Side-chain recognition between a minibinder and SPRY domain-containing protein 7

The target, SPRY domain-containing protein 7: MLLWRPRQPENSPGSQTSRVETGRATEKGTDVVIVKNGRRICGTGGCLASAPLHQNKSYFEFKVQSTGIWGIGVATQKVNLNQIPLGRDVHSLVMRNDGALYHNNEEKNRLPANSLPQEGDVVGITYDHVELNVYLNGKNMHCPASGIRGTVYPVVYVDDSAILDCQFSEFYHTPPPGFEKILFEQQIF

The starting binder, 65 residues long: GLSPEDLRDIALALEIADRLLRRYISDDEAARIVAELAALLLREGQTDETDKALMRRVRDVRRAN

Predicted structure:
């Protein structure tokens, strides 16, 4: 099961995930480690998921396993995964641990102060090429953000003891109507 | 016993802790902390609690420096 951005030949559906090293540092930051068979992100820096969001309506989740500095969203391949927090340029659009949604160094939206993600919470993200939306424990937070252009990938970053667990299938919560899990086999060339 | 996957995860966790700690403290102090963390992980295994303890130790060192 390939959960993070690799270059991979076409695989059979349901087969074991193989790991492919890329020649670029853009798949994860230098001080990031991924454990628990691709599920858990630790350290300092960002990671891009292995699937570009080509489908019309994509849904994915992250669980806040340990709080700290973190963010979740989408980014292009040009994102600098060592320069966190993300959302400071045109290459990423993220919701940060303080509930703010950032793109191009502008706060595009913000979760209500009494509804910020806490340790143990599940954050869901939808992306439909128009806007990114945030769900908290299955509830629509009504905080859309837009503006990122080009081919994007799910992105996460961690710092200051934050640990996030990704969920790209077998979700905690039913995806909103019309949104589907990410299709990883579409990344295989 | 620890599986090969568990041992790989432990090694990765200790490697990142070592690298991050050396940004803030001396090589001798970092080595001492990494040894302490290695003993913890080998004794208790890699769990949600030990993952948090490791990363929080790094954070605490960062904040003190």
């Amino acid at each position: 099961m390939l959960l993070w951005r690799p270059r991979q030949p076409e695989n059979s559906p349901g087969s074991q995930t193989s790991r492919v090293e890329t020649g670029r540092a853009t798949e994860k930051g230098t001080d990031v480690v991924i454990v628990k068979n691709g599920r858990r992100i630790c350290g300092t820096g960002g990671c891009l998921a292995s699937a570009p969001l080509h489908q019309n309506k994509s849904y994915f989740e992250f669980k806040v396993q340990s709080t700290g500095i973190w963010g979740i969203g989408v980014a292009t391949q040009k994102v600098n995964l060592n320069q966190i927090p993300l959302g400071r340029d045109v290459h990423s659009l993220v919701m940060r641990n303080d509930g703010a949604l950032y793109h191009n160094n502008e706060e595009k939206n913000r979760l209500p102060a009494n509804s910020l993600p806490q340790e143990g919470d599940v954050v869901g993200i939808t992306y439909d090429h128009v806007e990114l939306n945030v769900y908290l424990n299955g509830k629509n937070m009504h905080c859309p953000a837009s503006g990122i252009r080009g081919t994007v990938y799910p992105v996460v970053y961690v710092d200051d003891s934050a640990i996030l667990d990704c969920q790209f299938s077998e979700f905690y919560h039913t995806p909103p109507p019309g949104f589907e899990k990410i299709l990883f086999e579409q990344q295989i060339f | 016993g620890l599986s090969p996957e568990d041992l790989r995860d432990i090694a990765l966790a200790l490697e990142i802790a070592d690298r991050l700690l050396r940004r803030y403290i001396s090589d001798d102090e970092a080595a001492r902390i990494v040894a302490e963390l290695a003993a913890l992980l080998l004794r208790e295994g890699q769990t949600d609690e030990t993952d948090k303890a490791l990363m929080r130790r790094v954070r605490d060192v960062r904040r003190a420096n």

The site comprised several target strands and their adjoining loops. Target residues V33, V35, C42 and I163 offered nonpolar surface, K36 and R40 positive charge, and D31, E119, D159 and D160 negative charge. Helix 1 of the binder lay along the target from T30 to K36, while helix 3 reached from R40 across Q65, S66 and E119 to D159 and D160.

All structures, and all judgments of whether binding rose, fell or held, came from computation rather than measurement. Each design was made from the best one so far, called the incumbent, and compared with it.

Design 1. Swapping in L54→V gave a binder predicted to hold the target more strongly. Neither leucine nor valine at this helix 3 position made steady contact with the target. Further along the helix, binder R59 gained a hydrogen bond to target S161. The smaller side chain may have altered how the helix settled, but no direct contact explained the gain. The change was carried forward.

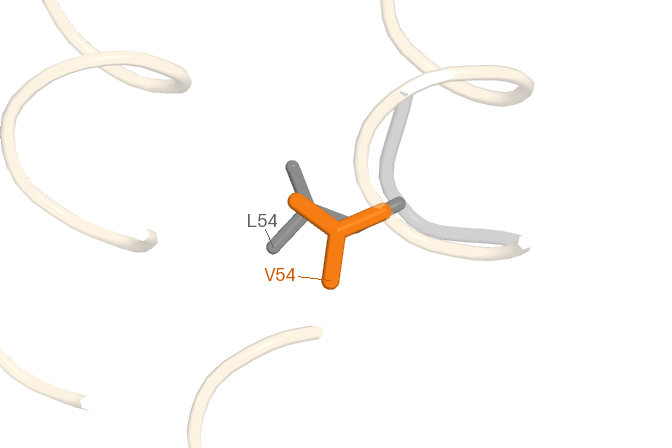
The L54→V change, with the old side chain in gray and the new in orange; target residues, otherwise blue, are too distant to appear. Dashes in these pictures mark polar contacts in a single prediction; the text follows the consensus of the predictions, so the two can differ.

Design 2. The D48→H variant was compared with the incumbent, and its predicted binding was far worse. D48, on helix 3, had formed a salt bridge with target R40. Histidine carries no negative charge, so the loss of that pairing was a plausible cause. The variant could not be placed reliably on the target, however, and its new contacts remained unknown. D48 was kept.

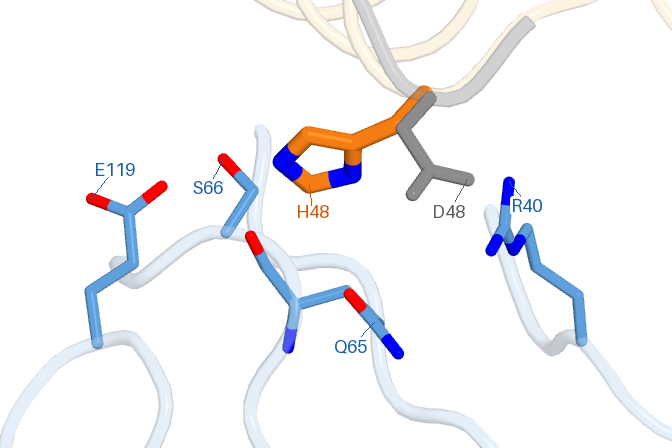
The D48→H change, with target R40, Q65, S66 and E119.

Design 3. A13→H was evaluated for its effect on binding, and the computed verdict was favorable. Alanine at this helix 1 position had made no lasting contact, whereas histidine rested against target V35 and C42. The ring presumably covered nonpolar surface that a methyl group could not reach. This design, carrying V54 and H13, became the incumbent.

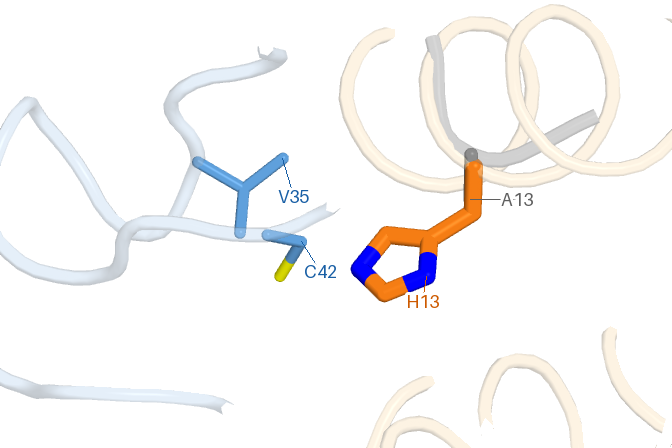
The A13→H change, with target V35 and C42.

Design 4. With R59→M, the binder was predicted to bind far more weakly than the incumbent. Methionine on helix 3 lay against target D160 and S161, as arginine had, and binder M55 added a contact with target C42. The contacts alone therefore did not explain the drop. A likely cost was the removal of positive charge beside the target's acidic D159 and D160. R59 stayed.

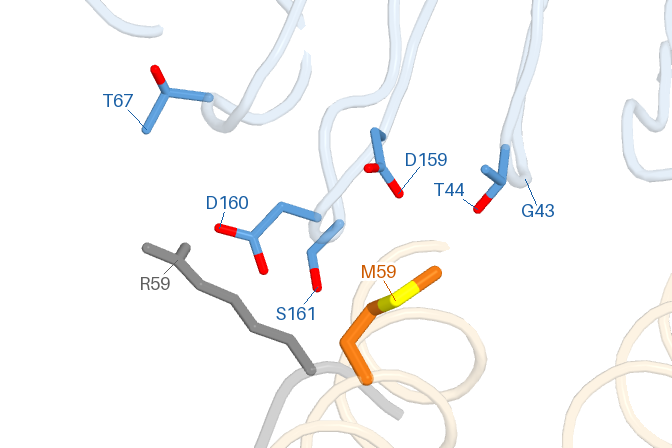
The R59→M change, with target residues including D159, D160 and S161.

Design 5. Introduced into the binder, L12→P compromised the predicted affinity. Leucine on helix 1 had covered target V33 and V35, but proline only grazed V33. Binder H13 also lost its contact with V35, although binder I16 and M55 picked up target V32 and C42, respectively. Proline has less reach and lacks the amide hydrogen that a helix uses, so it probably disturbed both packing and backbone. The change was dropped.

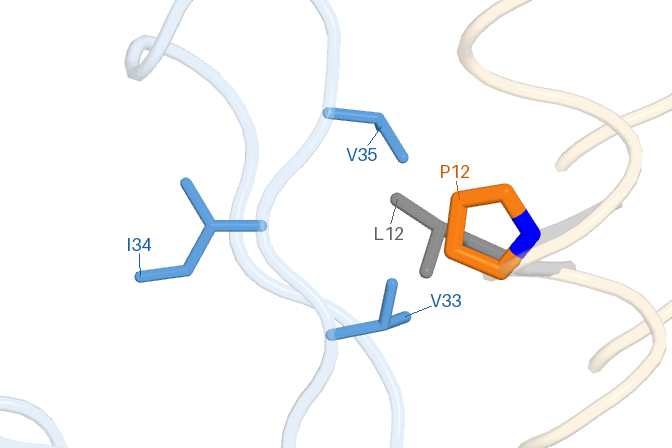
The L12→P change, with target V33, I34 and V35.

Design 6. Swapping in D51→E left a binder expected to be about as good as the incumbent. Aspartate on helix 3 had paired with target R40, and the longer glutamate bridged to both R40 and K36. The extra salt bridge brought no evident benefit, perhaps because it only repaid the cost of ordering and desolvating flexible side chains. D51 was retained.

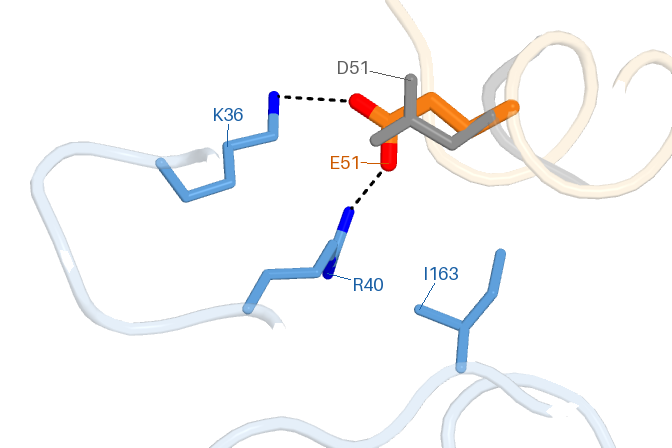
The D51→E change, with target K36, R40 and I163.

Design 7. The D9→E variant was set against the incumbent, and its modelled binding was judged worse. Like aspartate, glutamate on helix 1 touched target V35 and hydrogen-bonded to the backbone of target K36. Binder L12 and H13, however, both lost contact with V35, while binder I16, M55 and R56 gained contacts elsewhere. Keeping the same hydrogen bond with a longer side chain may have pushed this part of the helix off the strand. D9 remained.

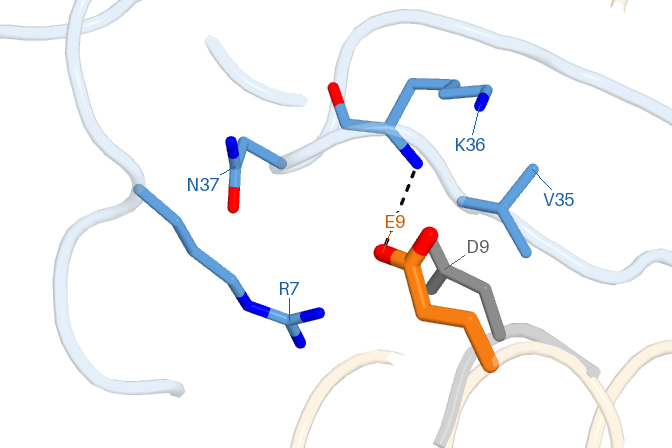
The D9→E change, with target R7, V35, K36 and N37.

Design 8. R23→Y was assessed for its effect on binding, and the computed call was neutral. Arginine on helix 1 had formed a salt bridge with target D31. Tyrosine instead hydrogen-bonded to that residue and leaned against it, apparently an even exchange for the charge pair. The incumbent kept R23.

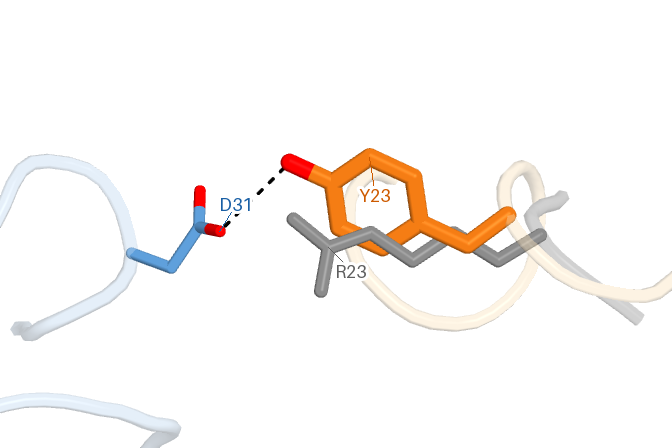
The R23→Y change, with target D31.

Design 9. With E5→D, the binder was predicted to bind about as strongly as the incumbent. Neither residue, near the start of helix 1, engaged the target consistently. Shortening the side chain while preserving its charge seemingly left the interface undisturbed. The change was not carried forward.

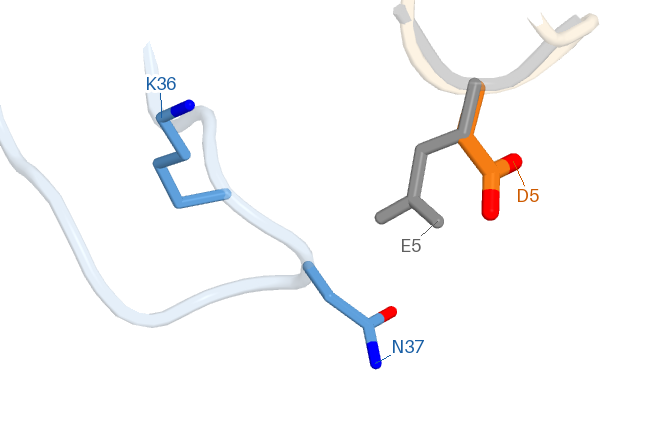
The E5→D change, with target K36 and N37.

Design 10. Introduced into helix 3, M55→I sharply reduced the predicted affinity. In the incumbent, methionine had touched target S161 and I163, whereas isoleucine reached only S161. A new hydrogen bond from binder D48 to target Q65 did not compensate. Both side chains are nonpolar, so shape was the likely issue: long, flexible methionine could extend to a surface that the shorter, β-branched isoleucine missed. M55 was kept.

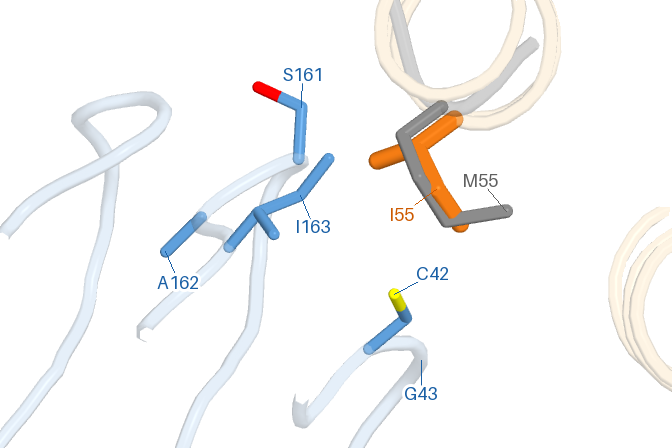
The M55→I change, with target C42, G43, S161, A162 and I163.

Design 11. Swapping in D9→Y produced what was predicted to be a much weaker binder. Tyrosine still met target V35 but lost the hydrogen bond to the backbone of target K36. Binder L12 came away from target V33 and V35, and binder H13 from V35, although M55 gained target C42. As with glutamate, a larger residue here appeared to unseat its helix 1 neighbours, this time forfeiting the polar anchor too. D9 again stayed.

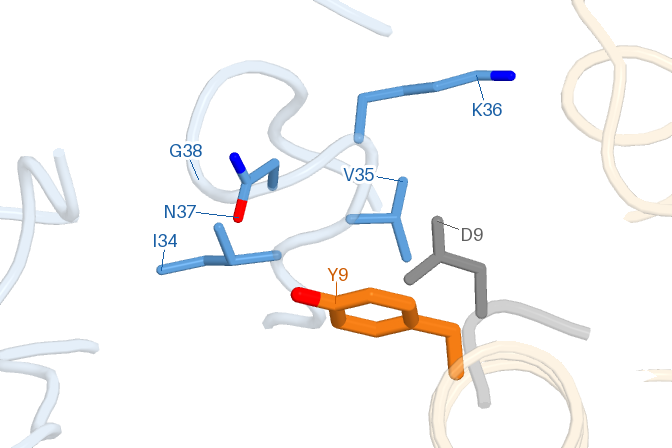
The D9→Y change, with target residues I34 to G38.

Design 12. The I16→R variant was weighed against the incumbent, and its computed binding was worse. Isoleucine on helix 1 had rested on target D31 and V33. Arginine hydrogen-bonded to the D31 backbone and touched V33 and G43, and binder M55 gained target C42, but binder L12 lost both target valines. That loss, or the cost of placing a charge against partly nonpolar surface, may have outweighed the additions. The change was discarded.

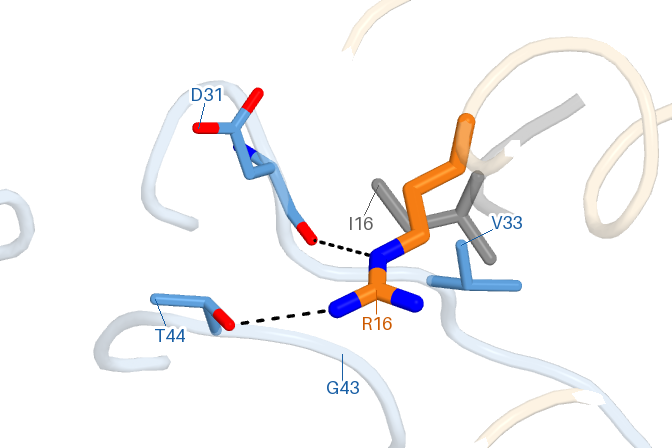
The I16→R change, with target D31, V33, G43 and T44.

Design 13. Q46→E was examined for its effect on binding, and the prediction was neutral. Glutamine, in a binder loop, had lain against target K36. Glutamate kept that contact and added both a salt bridge and a hydrogen bond from its own backbone to the same lysine. Competition from water may have left these bonds with little net value. Q46 was retained.

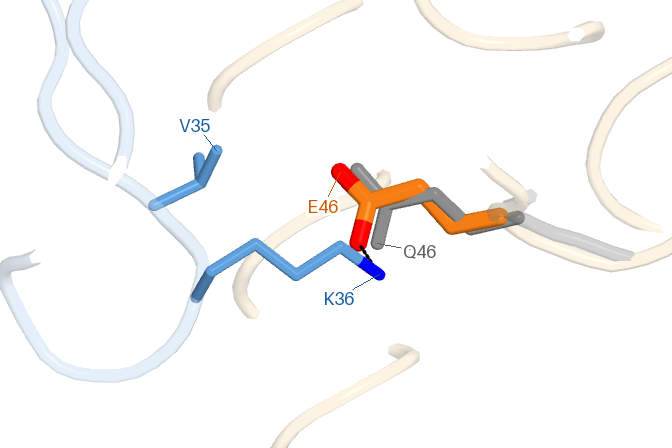
The Q46→E change, with target V35 and K36.

Design 14. With R62→K, modelled binding was about as strong as the incumbent's. Arginine on helix 3 had bridged to target D159 and D160, while lysine paired with D159 alone. A positive charge near this acidic pair seemed sufficient, whichever residue supplied it. R62 remained.

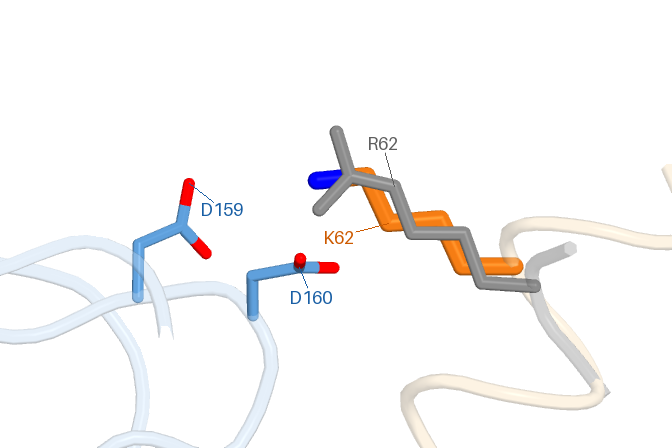
The R62→K change, with target D159 and D160.

Design 15. Introduced into the binder, H13→Y roughly conserved the predicted affinity. Tyrosine lay on target V35 and C42 just as histidine had. This suggested that the advantage over alanine came from covering that surface with a ring, with no special need for imidazole chemistry. The incumbent kept H13.

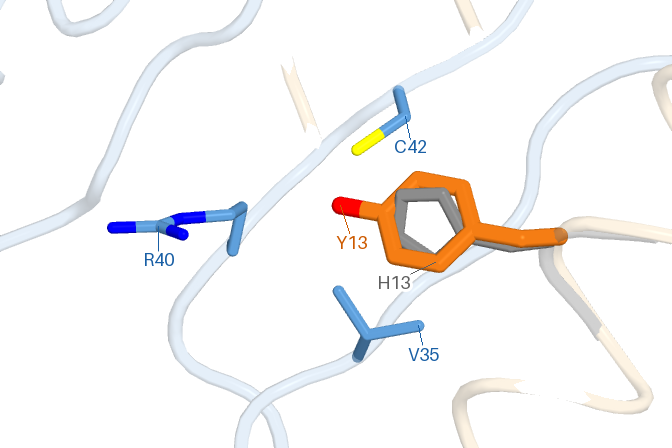
The H13→Y change, with target V35, R40 and C42.

Design 16. Swapping in I16→Y gave a binder predicted to be stronger than the incumbent. Tyrosine preserved isoleucine's contacts with target D31 and V33, extended to G43 and hydrogen-bonded to T44. Binder M55 gained target C42 and G43, while binder L12 lost target V33 but held V35. Arginine had also reached G43, so reach alone was not the explanation; an uncharged ring with a polar tip probably suited this mixed surface better. The change was carried forward.

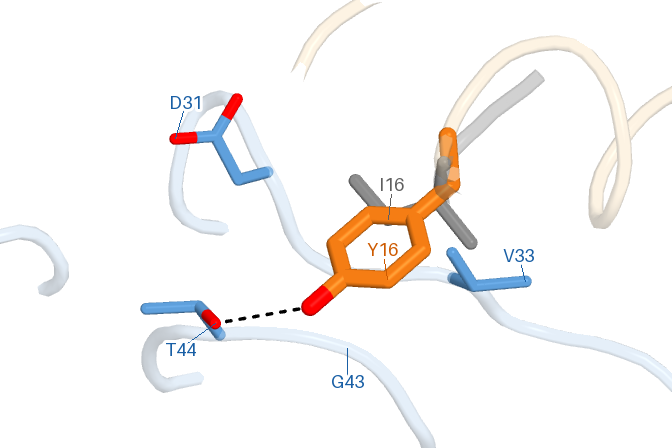
The I16→Y change, with target D31, V33, G43 and T44.

The best design overall was design 16, which carried A13→H/I16→Y/L54→V: GLSPEDLRDIALHLEYADRLLRRYISDDEAARIVAELAALLLREGQTDETDKAVMRRVRDVRRAN

Its predicted binding was far better than that of the starting binder, and its interface was modelled with confidence. The contacts made earlier by binder H13 were not among the steady ones in this final model, which left that residue's exact role less certain.

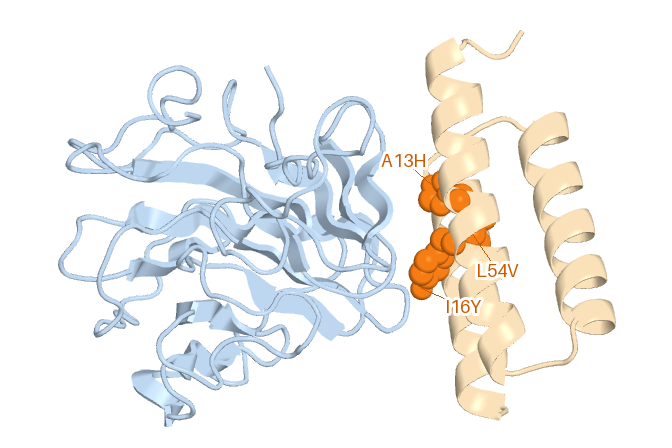
The whole final complex, with the target in pale blue, the binder in pale orange and the side chains of A13→H/I16→Y/L54→V as orange spheres.

On binder helix 1, the predictions favored a close fit to the target strand bearing V33 and V35. This meant a short aspartate at position 9 to bond with the backbone of target K36, leucine at 12, a histidine or tyrosine ring at 13, and tyrosine at 16 to reach target G43 and T44. On helix 3, they favored aspartate at 48 opposite target R40, methionine at 55 against target I163, and arginine at 59 beside target D160 and S161. Valine at 54 was preferred to leucine, apparently for an indirect reason.

Binder positions 5, 23, 46, 51 and 62 each tolerated the one alternative tried, and extra salt bridges to target K36 brought no predicted gain. The changes to avoid, by these predictions, were larger residues at 9, proline at 12, arginine at 16, β-branched isoleucine at 55, and loss of the charge at 48 or 59.